Side-chain preferences of a nanobody against a bacterial DUF2283 domain-containing protein

The surface covered by the nanobody comprised several strands of a bacterial DUF2283 domain-containing protein and the loops beside them. It combined tyrosine rings and aliphatic side chains with charged groups, most of them acidic.

Target sequence, possibly one domain of the protein: MGVLNFYYDREADILYFSKGNPYAEQESQEIGNDLVVRLNPKTHEVEGLTILNFSGRFTDINAQPIPITAQMQLAST

Starting nanobody (VHH): QVQLVESGGGLVQAEGSLRLSCLVSGDFFSALNIGWYRQAPGKQREFVARIVTAIIIQYADSVRGRFTISKDNSKKTLYLQMGSLQPEDTAVYYCRLRSLGVYWGQGTQVTVSS

Modelled complex:
Amino acid sequence: MGVLNFYYDREADILYFSKGNPYAEQESQEIGNDLVVRLNPKTHEVEGLTILNFSGRFTDINAQPIPITAQMQLAST
Amino acid sequence: QVQLVESGGGLVQAEGSLRLSCLVSGDFFSALNIGWYRQAPGKQREFVARIVTAIIIQYADSVRGRFTISKDNSKKTLYLQMGSLQPEDTAVYYCRLRSLGVYWGQGTQVTVSS
Repeated sequence: MGVLNFYYDREADILYFSKGNPYAEQESQEIGNDLVVRLNPKTHEVEGLTILNFSGRFTDINAQPIPITAQMQLAST
Repeated sequence: QVQLVESGGGLVQAEGSLRLSCLVSGDFFSALNIGWYRQAPGKQREFVARIVTAIIIQYADSVRGRFTISKDNSKKTLYLQMGSLQPEDTAVYYCRLRSLGVYWGQGTQVTVSS
């Protein structure tokens, strides 16, 4: 599962951003600023990001930094 | 498939306590969030409490300090311990689970008499 997905929960105002599907054994870690990462339980690699109070973050156009480094490439067939 | 069944509602006097339960059939452990909402007659459904990613607990301001959300993974059950109940807490209480989809229970009635 290499494709990134996002899910918006309007009722909770939470954006979930994930590599692959969520699963029970993932560990959760708060990283400040109402951000939570989900981690692979064996490798501790980041597999997801949960953004609380999502809609309230757009009061201006400034960038919203997330303290995660990533390698990105297009998924291709 | 996920189904949610609430129980524990009833009639209680003001200042009383109740504990609601929500039994989850299906994949309880992959939930992105799980929580409680309520709807009083003639009003919109409102948020009560939720657990997000197993570690974040949120409460509506109106219940903070009086209600406690918790869960028991071995029983696949979400709880809402309600204390210091007031007539304004009278509503149908619903369990909601967010996984890849959204699931609601059918609700349990809580009635708080003065």

Residues were numbered sequentially along each chain, without an antibody scheme. In the binder's first complementarity-determining region (CDR1), Leu32 and Asn33 met the target around Tyr16. In CDR2, Val52, Ile55 and Ile56 together covered a hydrophobic patch formed by target Ile14, Val36 and Leu52. In CDR3, Arg96 paired with target Asp9, and Leu100 rested on target Tyr7.

All structures and outcomes described here were computational predictions rather than laboratory measurements. Each trial was built on, and compared with, the best design so far.

Trial 1. Put simply, L32I was predicted to make the binder hold the target less tightly. Leu32 had rested against target Tyr7, Tyr16 and Pro22, with a backbone hydrogen bond to Tyr16. Isoleucine kept those neighbours but lost the bond, while binder Arg98 shifted from target Asp9 to Tyr7. A side chain branching next to the backbone may have fitted less comfortably among the rings. The starting design was retained.

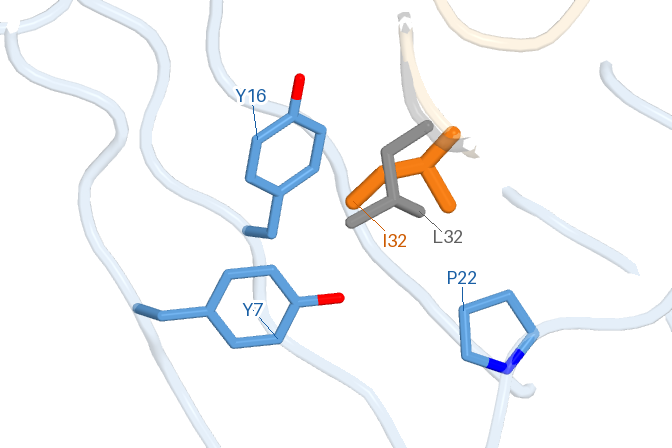
L32I beside target Tyr7, Tyr16 and Pro22, with the old side chain in gray, the new one in orange and target residues in blue. Only one of the repeated predictions is pictured each time, with dashes for its possible hydrogen bonds; the text goes by what most predictions agree on, which may be fewer bonds.

Trial 2. In the L32F and I56L variant, modelled binding was weaker than in the starting design. Phe32 reached target Ser18 as well as leucine's former partners, but lacked the backbone hydrogen bond to Tyr16. Leu56 met target Glu30, Val36 and Leu52, just as isoleucine had. The phenyl ring may have been too bulky, although neither substitution was tested alone, and both were discarded.

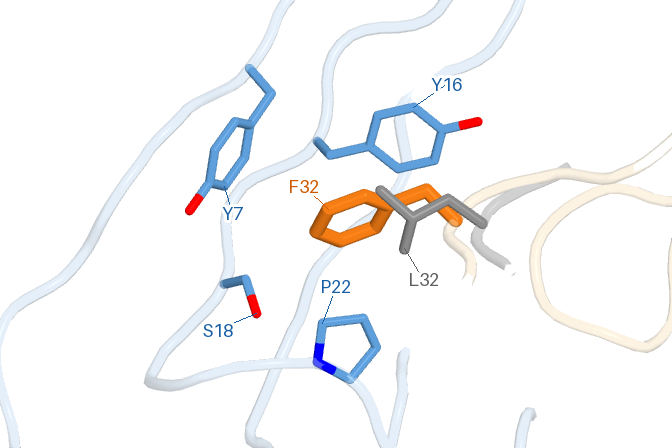
L32F with target Tyr7, Tyr16, Ser18 and Pro22.

Trial 3. For T53D with R98N, the prediction was that binding improved. Asp53 preserved threonine's backbone hydrogen bond to target Ser28 and its contact with Thr50, adding a salt bridge to Arg38, a hydrogen bond to Thr50 and packing against Val36 and Arg38. In CDR3, Arg98 had merely leaned on target Asp9, whereas Asn98 hydrogen-bonded to both Asp9 and Tyr7 and lay against the latter. Elsewhere, binder Ser30 gained contact with target Tyr23, Leu32 lost its backbone bond, and Ile55 left target Val36. Better polar pairing at either substituted site could account for the gain, and both changes were carried forward.

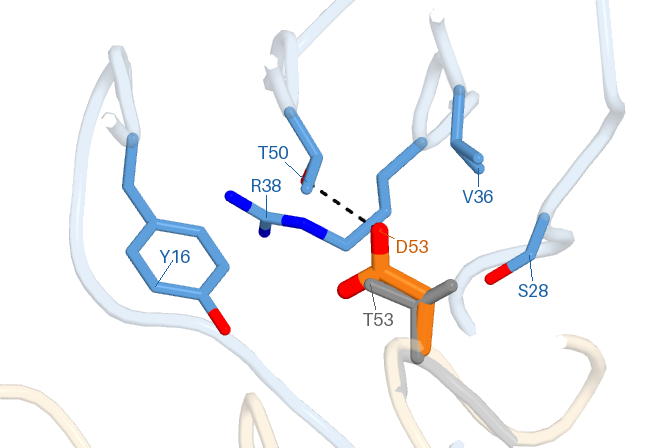
T53D among target Ser28, Val36, Arg38 and Thr50.

Trial 4. I56V was predicted to tighten the binder's grip. Shorter by one carbon, this CDR2 side chain still touched target Glu30 and Leu52 but gave up Val36, which binder Ile55 regained. Trimming one residue may therefore have let its neighbour settle onto the hydrophobic patch. Val56 joined the best design so far.

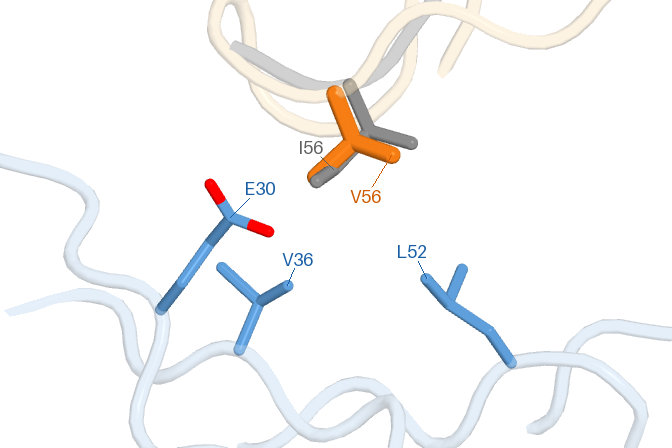
I56V beside target Glu30, Val36 and Leu52.

Trial 5. With F29L and A54G, the computed association was stronger than in the best design so far. Leu29 in CDR1 lay against target Ala24, as phenylalanine had, and position 54 in CDR2 made no lasting contact before or after. Binder Asp53 ceased to pack against target Arg38. These contacts did not explain the improvement, though glycine may have eased the loop's conformation. Both substitutions were kept.

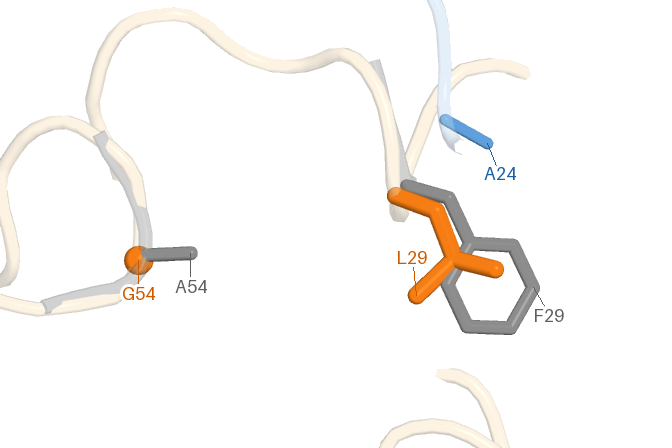
F29L and A54G, shown with target Ala24.

Trial 6. The result for N98S was that predicted binding deteriorated. Serine maintained the hydrogen bond to target Asp9 but lost both the bond and the packing that asparagine had made with Tyr7. Binder Leu100 also parted from target Pro22. The small hydroxyl side chain probably could not span two partners as the amide did, and Asn98 stayed.

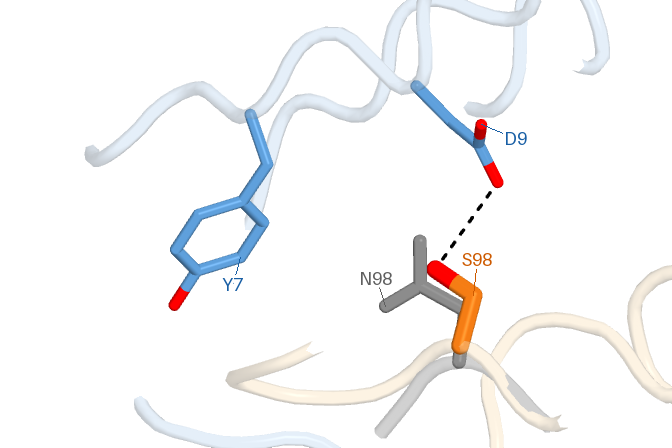
N98S with target Tyr7 and Asp9.

Trial 7. In short, L29V and L32M were predicted to leave the binder holding about as tightly as before. Val29 still touched target Ala24. Met32 occupied leucine's place against target Tyr7, Tyr16 and Pro22 and restored the backbone hydrogen bond to Tyr16, while binder Ser30 gained one to target Arg38. Flexible, unbranched methionine seemed to be tolerated, unless the two substitutions offset each other. The added bonds brought no clear advantage, and neither change was adopted.

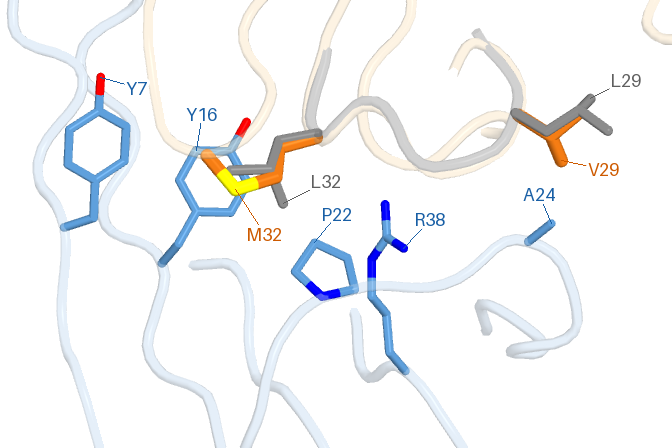
L32M and L29V with target Tyr7, Tyr16, Pro22, Ala24 and Arg38.

Trial 8. In the S30Y and D53S variant, expected affinity was lower than in the best design so far. Where Ser30 had touched only target Tyr23, tyrosine also reached Pro22, Ala24 and Arg38, but binder Leu29 lost its hold on Ala24. Ser53 retained the hydrogen bonds to target Ser28 and Thr50 without aspartate's charge or its packing on Val36 and Thr50. Either crowding in CDR1 or the reduced side chain in CDR2 could have been responsible. The pair was set aside.

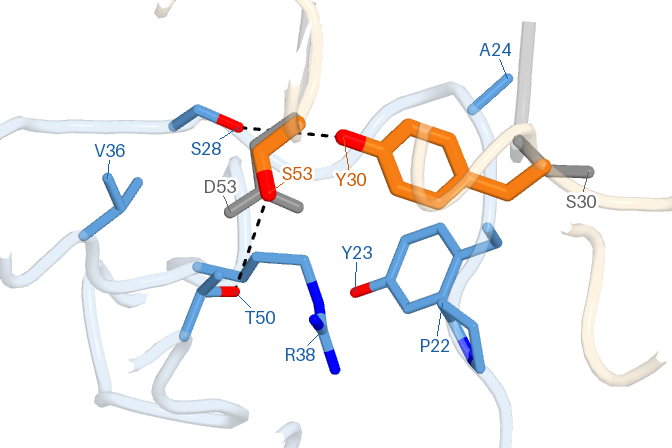
D53S and S30Y with target Pro22, Tyr23, Ala24, Ser28, Arg38 and Thr50.

Trial 9. For L29W with L32V, the finding was that modelled binding declined. Trp29 lost leucine's contact with target Ala24 and found no stable replacement. Val32 reached target Tyr16 and Pro22 but no longer Tyr7, and binder Ser30 separated from target Tyr23. Valine's shortness and early branching offered an explanation consistent with L32I, though the bulky tryptophan may also have contributed. Both leucines remained.

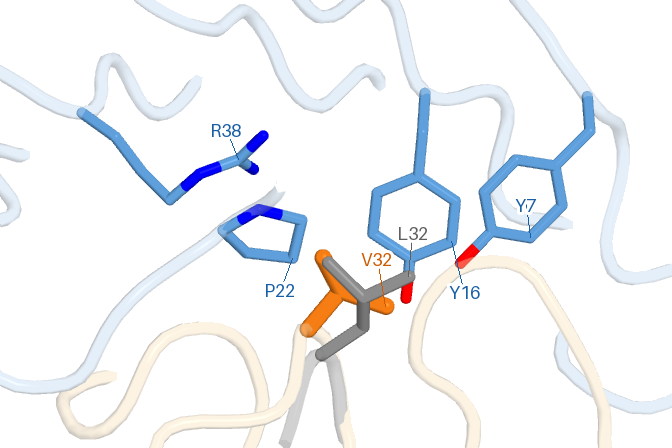
L32V near target Tyr7, Tyr16 and Pro22.

Trial 10. D53R and N98R were predicted to make the binder hold the target far less tightly. Arg53 kept aspartate's hydrogen bonds and extended its packing to target Tyr16 and Arg38, but placed a positive charge close to that arginine. Arg98 only grazed target Tyr7, Tyr8 and Asp9, forfeiting asparagine's hydrogen bonds, and binder Leu100 left target Asn21. Charge repulsion and lost polar pairing probably compounded each other. Neither substitution was kept.

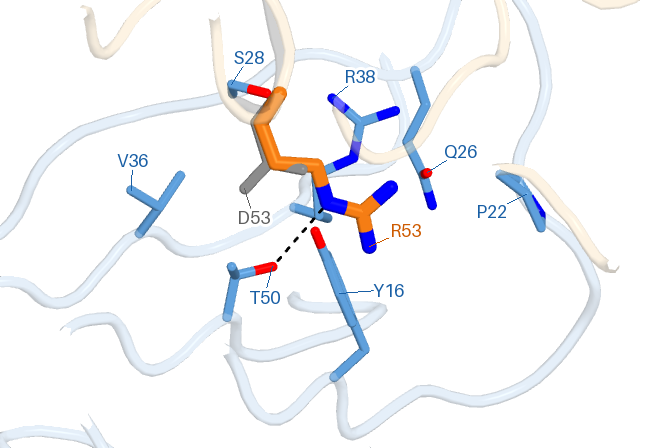
D53R among target Tyr16, Ser28, Val36, Arg38 and Thr50.

Trial 11. With D53F, computed binding was weaker than in the best design so far. The ring lay against target Tyr16, Arg38 and Thr50, but aspartate's hydrogen bonds to Ser28 and Thr50 disappeared, along with its Val36 contact. Because this substitution was made alone, it suggested more directly that aromatic packing could not replace a compact polar group here. Asp53 was retained.

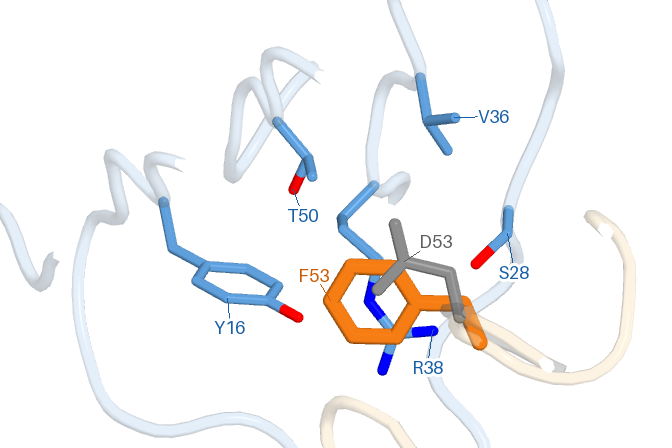
D53F with target Tyr16, Ser28, Val36, Arg38 and Thr50.

Trial 12. The outcome for N33D was that predicted binding worsened. Asn33 in CDR1 had hydrogen-bonded to target Asp9 and Tyr16. Aspartate kept only the Tyr16 bond and set its negative charge beside Asp9. Binder Leu32 lost its packing and Asn98 its hydrogen bond with target Tyr7, and Leu100 left target Asn21. Replacing a hydrogen-bond donor with a repelling charge apparently cost more than was recovered by a new salt bridge from framework Arg45 to target Glu11. The change was dropped.

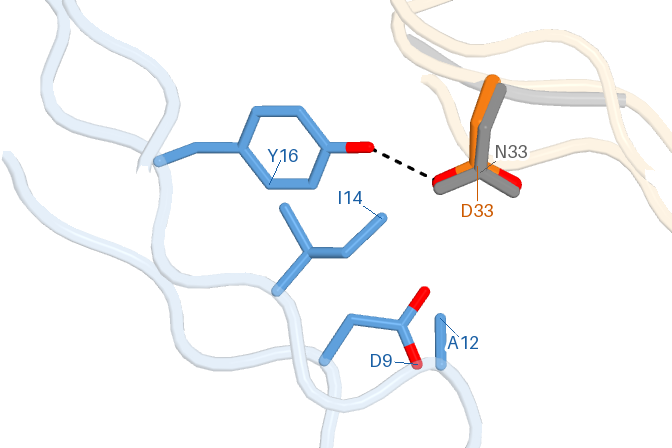
N33D beside target Asp9, Ala12, Ile14 and Tyr16.

Trial 13. Put plainly, R96N and G101N were expected to loosen the binder's hold. Arg96 had formed a salt bridge with target Asp9 and rested on Glu11, while Gly101 had just brushed target Tyr7. Neither new asparagine engaged the target consistently, and binder Leu32 and Asn98 both lost contact with Tyr7. Removal of the positive charge facing this acidic region was the likelier cause, although an effect of replacing glycine in CDR3 could not be excluded. Both were discarded.

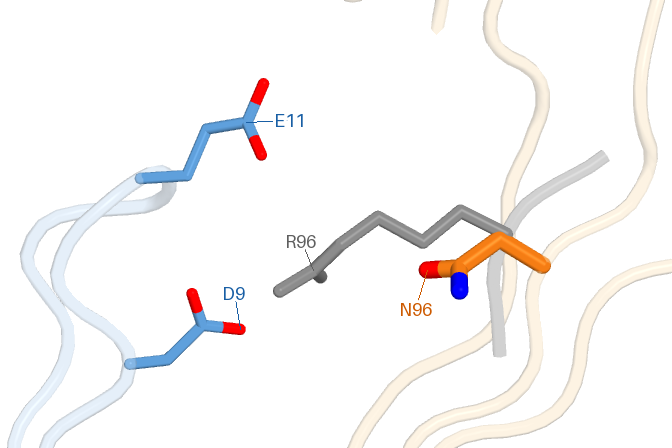
R96N with target Asp9 and Glu11.

Trial 14. In the S30Q and N33D variant, modelled affinity fell below that of the best design so far. Gln30 touched target Tyr23 as serine had. Asp33 again exchanged a hydrogen bond to target Asp9 for an encounter between like charges, and the same Leu32 and Asn98 interactions with target Tyr7 were lost. The salt bridge between binder Arg45 and target Glu11 also returned. The resemblance to trial 12 pointed to Asp33, which glutamine did not rescue, and the pair was not adopted.

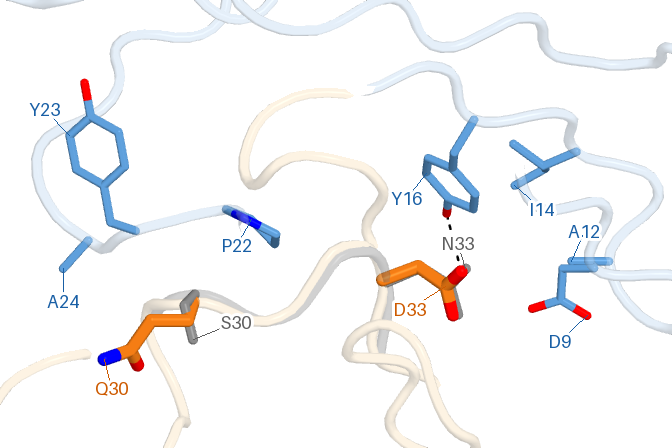
N33D and S30Q with target Asp9, Tyr16 and Tyr23.

Trial 15. For L32V with D53W, the prediction was that binding deteriorated sharply. Val32 retained only target Tyr16, losing Tyr7 and Pro22. Trp53 spread across target Tyr16, Pro22, Val36, Arg38 and Thr50 and still hydrogen-bonded to Thr50, but lacked the backbone bond to Ser28. The broad indole ring apparently could not make up for what leucine and aspartate had supplied, though the share of each substitution was unresolved. Neither was carried forward.

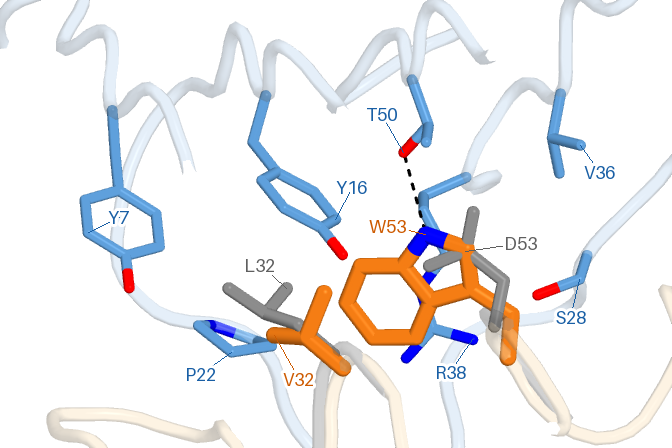
D53W and L32V among target Tyr7, Tyr16, Pro22, Ser28, Arg38 and Thr50.

Trial 16. R50F and I55V, both in CDR2, were predicted to weaken the binder's grip greatly. Phe50 added target Ile14 to arginine's contact with Ala12, whereas Val55 kept target Ser28 but fell short of Gln29 and Val36. Binder Asn33 lost its hydrogen bonds to target Asp9 and Tyr16. These losses seemingly outweighed new contacts from binder Leu32 and Asp53 to target Arg38, and from binder Arg45 to target Glu11. Either substitution could have dominated, and both were rejected.

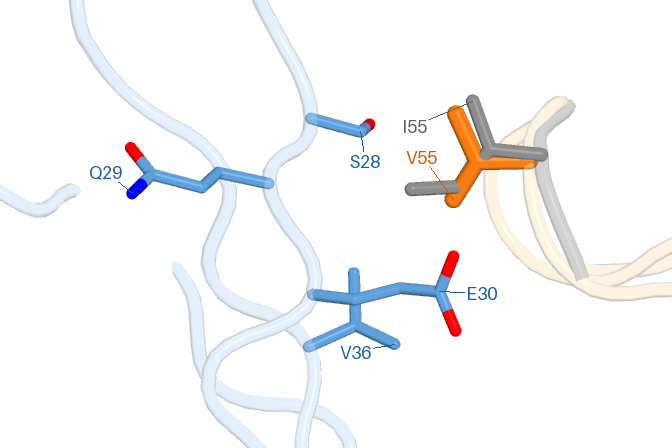
I55V beside target Ser28, Gln29, Glu30 and Val36.

Trial 17. With L29M and V52K, computed binding was far weaker than in the best design so far. Met29 preserved the contact with target Ala24, Lys52 took valine's place against target Ile14 and Leu52, and binder Leu32 regained its backbone bond to target Tyr16. The contacts alone thus revealed no loss. A plausible cause was the cost of burying lysine's charge against hydrophobic side chains, although V52K was not tested separately. The pair was not kept.

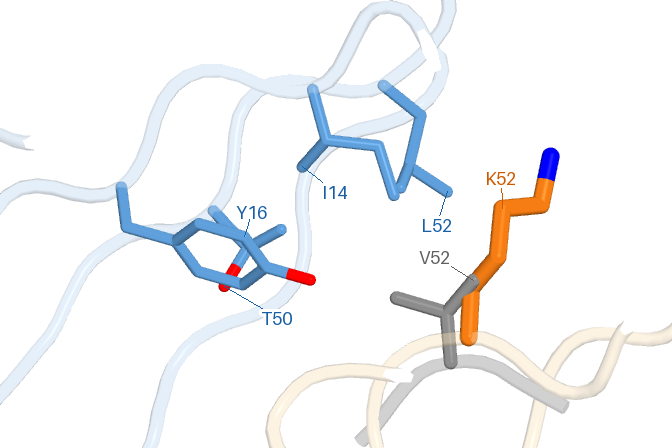
V52K with target Ile14, Tyr16, Thr50 and Leu52.

The best design overall was that of trial 5, which carried F29L, T53D, A54G, I56V and R98N. It was predicted to bind far better than the starting nanobody, and its interface was modelled with confidence.

Final nanobody: QVQLVESGGGLVQAEGSLRLSCLVSGDFLSALNIGWYRQAPGKQREFVARIVDGIVIQYADSVRGRFTISKDNSKKTLYLQMGSLQPEDTAVYYCRLNSLGVYWGQGTQVTVSS

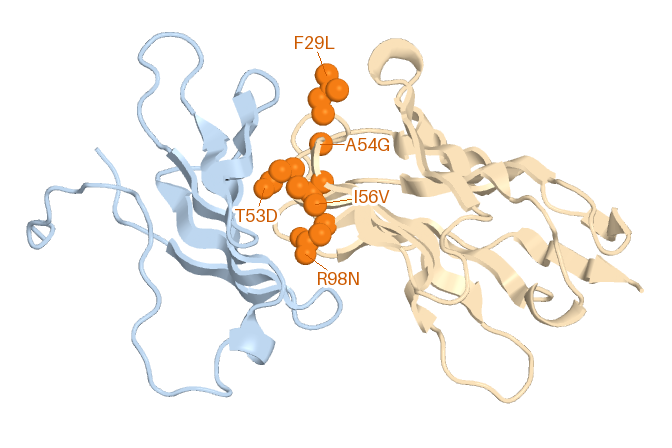
The final complex, with the target in pale blue, the binder in pale orange and side chains that differ from the start as orange spheres.

Taken together, the predictions favored a binder that met target Asp9 with hydrogen-bond donors and a positive charge. Binder Asn33 linked it to target Tyr16, Asn98 linked it to target Tyr7, and Arg96 supplied the salt bridge. At binder position 53, they favored a compact, acidic side chain that hydrogen-bonded to target Thr50 near Arg38.

Around these polar sites, the preference was for moderately sized aliphatic residues: binder Leu32, or possibly methionine, among target Tyr7, Tyr16 and Pro22, and binder Val52, Ile55 and Val56 over the hydrophobic patch. Binder Leu29 and Gly54 were favored as a pair, and Arg50 was best left in place on the limited evidence available.

The predictions argued against an acid at binder position 33, an aromatic ring at 53, branching next to the backbone at 32 and a side chain as short as serine at 98. Paired substitutions also cautioned against positive charge at 52 or 53 and against removing Arg96. Larger side chains often touched more of the target without improving modelled binding, which appeared to depend more on matching charge, hydrogen bonding and shape.